# Mutating a nanobody against a Pantoea cupin

The target is a cupin domain-containing protein from Pantoea.

Target sequence: MKPVLFTAQQQQDLSPWEPIASPLSEPCSMHRAAETEIAQYPGTSMGIWDCTPGIWRRGLMQREYCYFLSGHCFFTPDGGETLEIKAGDSIFFPQQTHGTWDVRETVRKAFFIMGDQPV

Starting nanobody, numbered sequentially along the chain: QVQLQESGGGLVQAGGSLRLSCAASGRTSSINTMGWFRQAPGKEREFVAAVKWKSGSTYNADSVKGRFTISRDNAKNTVSLQMNSLKPEDTAVYYCAAEVLLYFTVESVNYWGQGTQVTVSS

Co-folded model of the target and the binder:
């Protein structure tokens, strides 16, 4: 097994913008990603994700680490306190995290989705 | 833009087996993850199993691990759920689902099937 390099060029090969599936505001947030799966660890992936301003619902099935490269947003886990996230911040999501995003300035995050056994 | 059609639901005795299928049509090249959720009466819709479309990597909920197997047929744009050792608590409407970017959750799924009833009797 060898290290998997995710190059800066690969990070620029982003998917088309798609609308968020569960929006709570208009205009709807748009998001896009560049993802690379880690074949030797099934369900594990890393990548870059962009999201434009808006309020929306998101669930996270798997444990995930994120580092925010740019932008400004808030995440309110269901039943929990609102977290403010700025460029340079990182956050760890336990599996089965559900909550509400409030994106104020377009964000870019690097993510690592941990594919032990999802859910 | 993507249509999902389930089949294979029905009534089965505890300990028995069923195989669900879901055919995708339309703009299927956009699919990133496909799989199944279920909803029992009075409960929230919950994740069952999923498969990443390109890699074939699979994921199962703990409650069905070792009993349910998800598989895909890229040539036919279908996913199947083999359900073995069925229990009365597996009784639910099973929904096929497809997602086009990241995360396979009720909030992030872009396309849903109409659902197929699975009933497991004692």
């Amino acid at each position: 097994m060898k290290p998997v390099l995710f190059t800066a060029q690969q990070q620029q090969d982003l998917s088309p913008w798609e609308p968020i599936a569960s929006p709570l505001s208009e205009p709807c947030s748009m998001h896009r990603a560049a993802e690379t799966e880690i074949a030797q660890y099934p369900g594990t992936s890393m990548g870059i994700w962009d999201c434009t301003p808006g309020i929306w619902r998101r669930g996270l099935m798997q444990r995930e680490y994120c580092y925010f490269l740019s932008g400004h947003c808030f995440f309110t886990p269901d039943g929990g306190e609102t977290l403010e996230i700025k460029a340079g911040d990182s956050i760890f999501f336990p599996q089965q995290t559900h909550g509400t995003w409030d994106v104020r300035e377009t964000v870019r995050k690097a993510f690592f989705i941990m594919g032990d056994q999802p859910v | 833009q993507v249509q999902l059609q389930e089949s294979g639901g029905g009534l089965v005795q505890a300990g028995g087996s069923l195989r669900l299928s879901c055919a995708a049509s339309g703009r299927t090249s956009s699919i990133n993850t496909m799989g199944w959720f279920r909803q029992a009466p009075g409960k929230e819709r919950e994740f069952v199993a999923a498969v990443k479309w390109k890699s074939g990597s699979t994921y199962n909920a703990d409650s069905v691990k070792g009993r349910f197997t998800i598989s895909r047929d890229n040539a036919k744009n279908t996913v199947s759920l083999q359900m073995n050792s069925l229990k009365p608590e597996d009784t639910a409407v099973y929904y096929c689902a497809a997602e086009v970017l990241l995360y396979f959750t009720v909030e992030s799924v872009n396309y849903w099937g109409q659902g197929t009833q699975v009933t497991v009797s004692s």

None of these binders has been made or tested, so every structure and binding effect is a computed prediction.

## The CDR2 and CDR3 loops

Does K52R+S55D+F104M+N110P weaken or strengthen the starting binder's predicted grip on the target?

It greatly weakens the predicted grip, and no reliable bound pose emerges. In the starting binder, Lys52 forms a salt bridge with target Glu35 and Ser55 hydrogen-bonds to target Glu37, while Phe104 and Asn110 only graze the target. Aspartate may repel that second glutamate, and proline may distort CDR3, but this trial cannot separate the mutations.

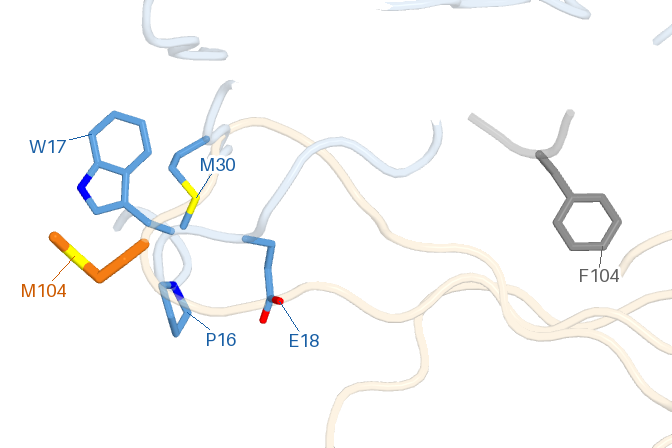
F104M laid onto the earlier pose, with the old side chain gray, the new one orange and target Pro16, Trp17, Glu18 and Met30 blue. These views use one predicted model apiece and draw its polar contacts as dashes; the text follows the consensus of the predictions, so the two can differ.

Gain, loss or no change from V100L?

Essentially no change in predicted binding, so the starting design stays. Valine and leucine at this CDR3 position both rest against target Glu18, and the longer side chain finds no new partner.

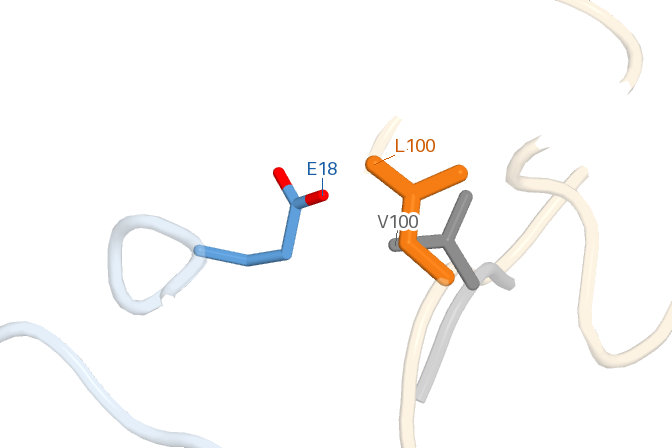
V100L with target Glu18.

True or false: with S57K, the binder is predicted to bind less well than the best design so far?

True, predicted binding is far weaker. Binder Ser57 in CDR2 just brushes target Glu37, Pro42 and Gly43, and with lysine there the binder cannot be placed with confidence. Such light contacts do not explain so large a loss.

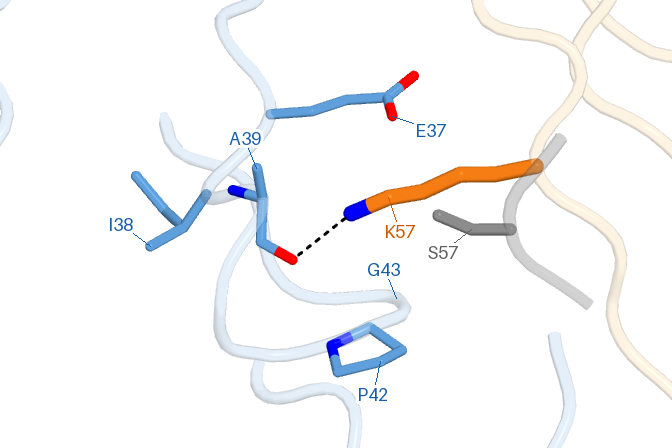
S57K with target Glu37, Ile38, Ala39, Pro42 and Gly43.

Does N32Y+V100L+N110D strengthen the binder's modelled hold on the target?

No, modelled binding gets weaker. In CDR1, Tyr32 packs against and hydrogen-bonds to target Glu35, which asparagine hardly reaches. Binder Leu100 stays on target Glu18, and binder Asp110 only skims target Pro19 and Ala21. The added contacts do not explain the decline, and the starting design stays.

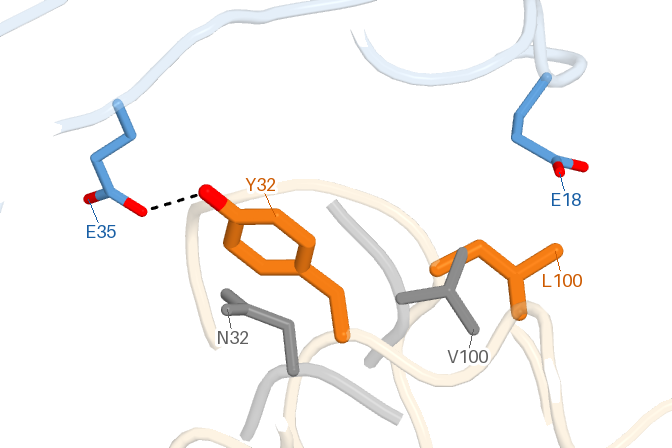
N32Y and V100L with target Glu18 and Glu35.

Can you tell me whether the S57R+Y59F+L101I variant gains or loses predicted affinity?

Neither; predicted affinity is about the same, and nothing is kept. Binder Arg57 lies against target Ala39 and Pro42 and hydrogen-bonds to the alanine's backbone, while Phe59 keeps tyrosine's contact with target Gly43. In CDR3, Ile101 retains target His31 and Arg32 but trades Ala33 for Glu18. Since arginine is tolerated here, positive charge alone seems unlikely to explain the S57K result.

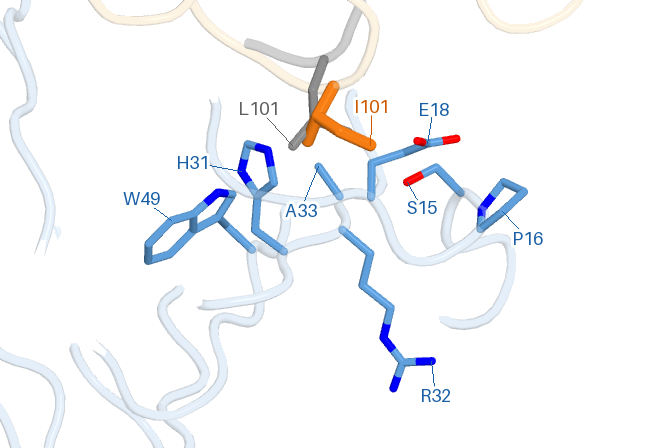
L101I with target Glu18, His31, Arg32 and Ala33.

Could you advise me whether S57T+F104Y+S108D weakens or strengthens the computed grip?

It weakens the computed grip. Where the serines make only glancing contact, binder Thr57 hydrogen-bonds to target Glu37 and binder Asp108 forms a salt bridge with target Arg58. Binder position 104 stays peripheral. However, binder Phe47 loses target Met61, and binder Leu102 loses target Ala33 and Trp49. The lost hydrophobic packing may outweigh the new polar bonds.

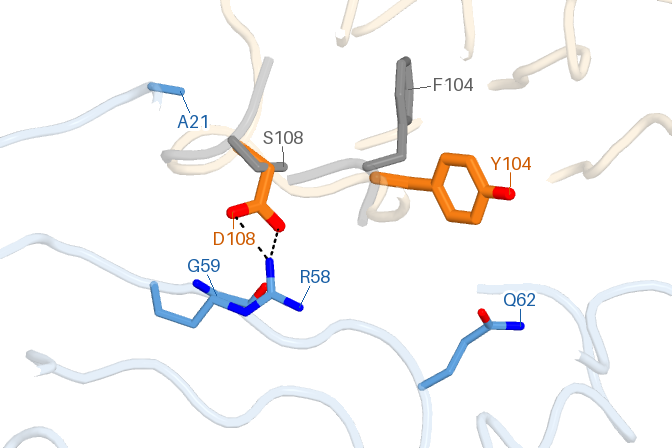
S108D and F104Y with target Ala21, Arg58, Gly59 and Gln62.

## CDR3 and the target strand around His31

Gain, loss or no change from V100L+L101I+N110D?

A gain in predicted binding, and all three mutations are carried forward. Binder Leu100 keeps target Glu18, Ile101 again exchanges target Ala33 for Glu18, and binder Asp110 stays at the margin. Binder Leu102 moves from target Ala33 to Ile113, binder Ser108 settles against target Arg58, and binder Glu107 loses its salt bridge with target Arg57. Each mutation has already appeared in a trial without a gain, so the benefit may depend on the combination.

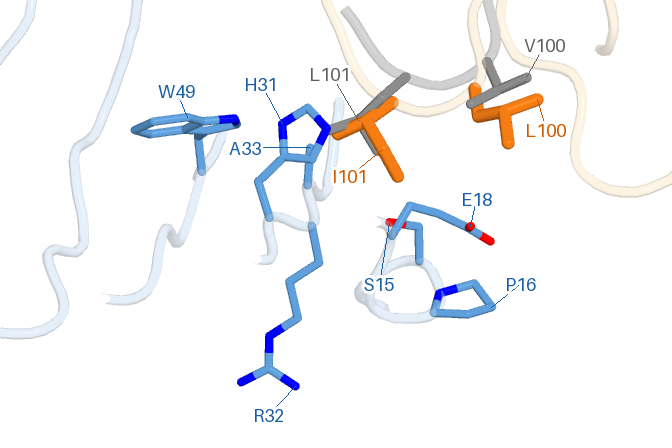
L101I and V100L with target Glu18, His31, Arg32 and Ala33.

True or false: with I101V, the binder is no longer expected to bind as well as the best design so far?

False; it is expected to bind better, and valine is kept. Binder Val101 holds isoleucine's contacts with target Glu18, His31 and Arg32 and adds Ala33, which binder Leu102 also regains. Valine is branched next to the backbone like isoleucine but has one carbon fewer, which may let the loop sit closer to this strand.

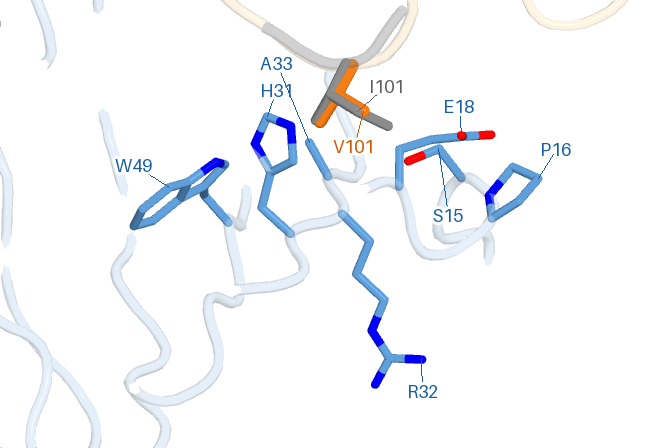
I101V with target Glu18, His31, Arg32 and Ala33.

## The length of CDR3, with CDR2 alongside

Does S55K+Y59L+T105H+S108Y strengthen the binder's predicted hold?

No, predicted binding gets far weaker, with no dependable pose. Beforehand, binder Thr105 hydrogen-bonds to the backbone of target Gly59 and nestles against target Met61, while binder Ser108 lies on target Arg58. In CDR2, Ser55 bonds to target Glu37 and Tyr59 grazes target Gly43. Three small side chains become bulky, so crowding is plausible, though no single mutation can be blamed.

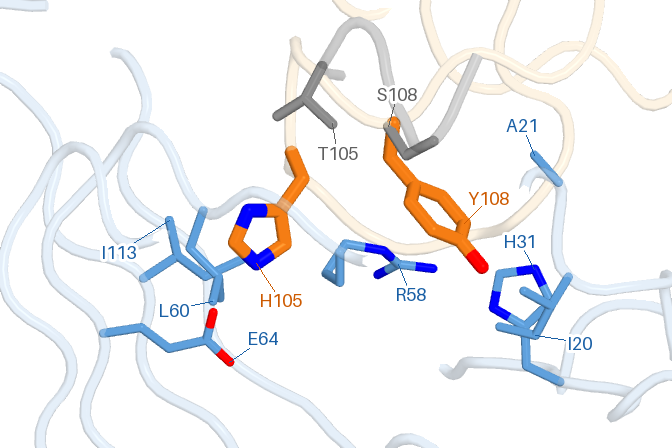
T105H and S108Y laid onto the earlier pose, with target Ala21, Arg58, Leu60 and Glu64.

Does the S55G+L102S+T105S+S108T variant gain or lose modelled affinity?

It loses a great deal of modelled affinity, and its placement becomes uncertain. Binder Leu102 had packed among target Ala33, Glu35, Trp49, Phe111 and Ile113, a largely hydrophobic patch that small, polar serine would probably fill poorly. Glycine also removes the hydroxyl available to target Glu37, and the other mutations alter the side chains facing target Gly59 and Arg58, so the cause may be shared.

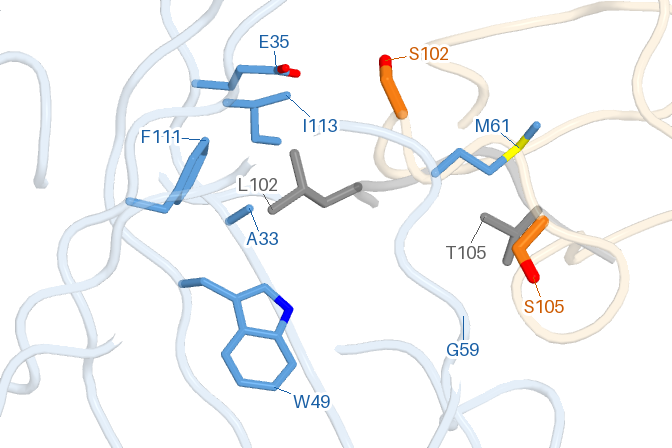
L102S and T105S with target Trp49, Gly59, Met61, Phe111 and Ile113.

Would you say V101L weakens or strengthens the predicted grip?

It weakens the predicted grip sharply, so valine stays. The restored leucine still meets target His31, Arg32 and Ala33 but loses Glu18, and binder Leu102 leaves target Ile113. Binder Glu107 recovers its salt bridge with target Arg57, which does not make up the difference. This single mutation suggests that a compact side chain, branched close to the backbone, fits best.

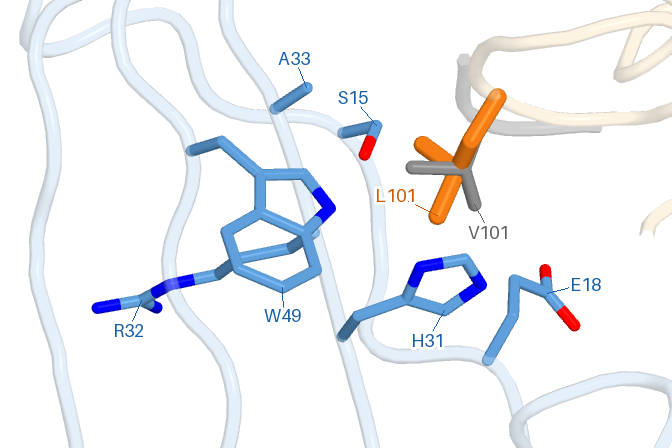
V101L with target Glu18, His31, Arg32 and Ala33.

Gain, loss or no change from S57Y+Y103E+E107S?

A large loss in predicted binding, with a shifted pose. Binder Tyr103 had packed against target Arg58, Leu60, Glu64 and Ile113, hydrogen-bonding to Glu64 and Lys109. Glutamate keeps only Ile113 of these and bonds to target Gln62. Binder Ser107 bonds to the backbone of target Arg57 and Arg58 but gives up His98, while binder Tyr57 gains packing on target Pro42 and Gly43. Replacing an aromatic ring with a negative charge near target Glu64 is a likely cause, though it is not tested alone.

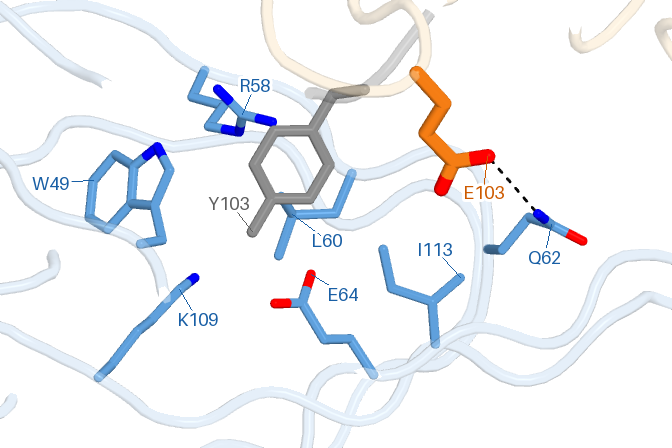
Y103E with target Arg58, Leu60, Gln62, Glu64, Lys109 and Ile113.

## CDR1 and the start of CDR3

True or false: with S30R+N32Y+T33L+S57T, predicted binding falls below that of the best design so far?

True, it is predicted to bind less well. Unlike serine, binder Arg30 reaches the target, resting on its Pro16 and forming a salt bridge with its Glu18. Binder Tyr32 adds packing to asparagine's hydrogen bond with target Glu35, Thr57 bonds to target Glu37, and binder position 33 stays out of steady contact. Meanwhile, binder Val101 loses target Ala33, and binder Leu102 loses target Glu35 and Ile113. The new contacts may come at the expense of the CDR3 fit.

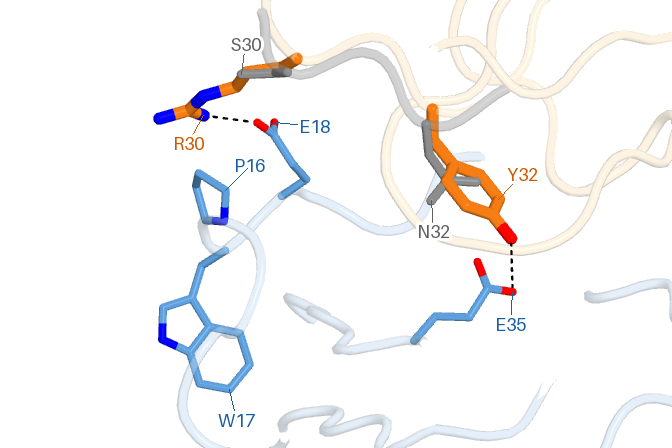
S30R and N32Y with target Pro16, Trp17, Glu18 and Glu35.

Does S29F+S30R+T33S+S57T strengthen the binder's computed hold?

Yes, computed binding strengthens, and all four mutations are kept. Replacing serines with no lasting contacts, binder Phe29 leans on target Glu18, and binder Arg30 meets target Asp13 and Ser15, holding the aspartate by a salt bridge and a hydrogen bond to its backbone. Binder Ser33 and Thr57 make little or no contact. The pose shifts: binder Leu100 and Val101 leave target Glu18, Leu100 reaches target His31 and Arg32, and binder Tyr59 bonds to the backbone of target Gly43. Both the CDR1 contacts and the repositioning may contribute.

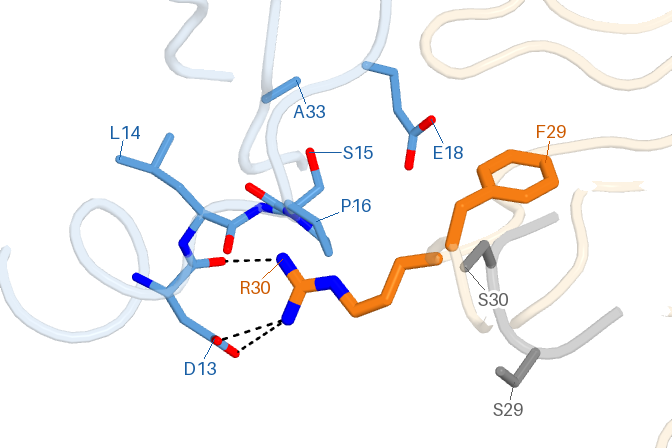
S30R and S29F with target Asp13, Ser15, Pro16 and Glu18.

Can you tell me whether the F29M variant gains or loses predicted affinity?

Neither; predicted affinity barely moves, and phenylalanine stays. Methionine loses the ring's contact with target Glu18 and finds no steady partner, while binder Arg30 picks up target Pro16. The aromatic contact therefore seems dispensable.

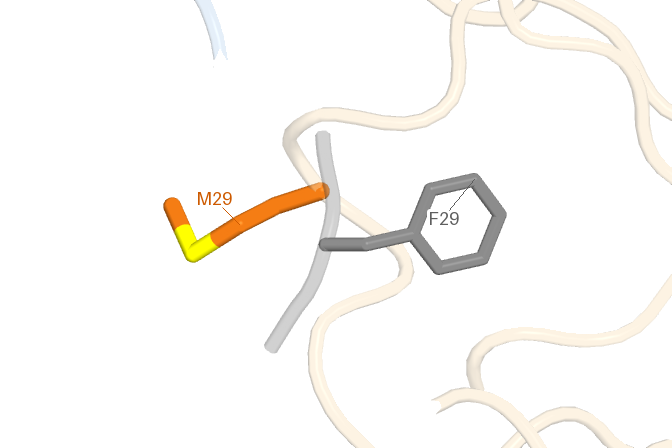
F29M, with the old binder laid onto the new pose and no target residue close enough to draw.

Could you advise me whether L100G weakens or strengthens the modelled grip?

It greatly weakens the modelled grip, leaving no convincing pose. Binder Leu100 lies across target His31, Arg32 and Ala33. Glycine has no side chain to cover that strand and may also make CDR3 too flexible.

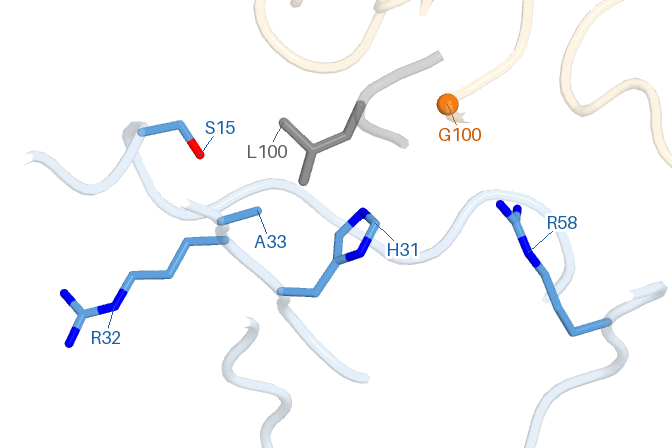
L100G with target Ser15, His31, Arg32, Ala33 and Arg58.

## The whole interface

The best design overall carries S29F+S30R+T33S+S57T+V100L+L101V+N110D. It is predicted to bind far better than the starting nanobody, with a confidently modelled interface.

Final sequence: QVQLQESGGGLVQAGGSLRLSCAASGRTFRINSMGWFRQAPGKEREFVAAVKWKSGTTYNADSVKGRFTISRDNAKNTVSLQMNSLKPEDTAVYYCAAELVLYFTVESVDYWGQGTQVTVSS

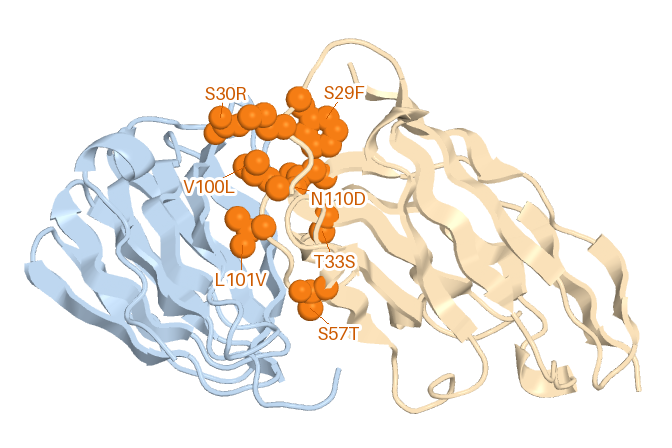
The final complex, with the target pale blue, the binder pale orange and side chains that differ from the start as orange spheres.

What does this target want from a binder?

The predictions favor an interface carried by CDR3. They prefer an aliphatic side chain at binder position 100, where leucine covers target His31 to Ala33, and compact valine at 101, which ends up against target Phe111. Binder Leu102 fills a hydrophobic patch in earlier poses, though it is not among the final design's main contacts. Further along, the favored designs keep aromatic Tyr103 bonded to target Glu64, small Thr105 at target Gly59, and acidic Glu107 by target Arg57 and His98.

Around this core, the best model sets basic and polar side chains against acidic ones: binder Arg30 with target Asp13, binder Asn32 and Lys52 with target Glu35, and binder Ser55 with target Glu37.

Single mutations argue against glycine at binder position 100, leucine at 101 and lysine at 57. Combined mutations caution, less firmly, against tyrosine at 32, serine at 102, glutamate at 103 and bulk at 105 or 108. The predictions also tend to disfavor extra polar bonds that come with lost CDR3 packing.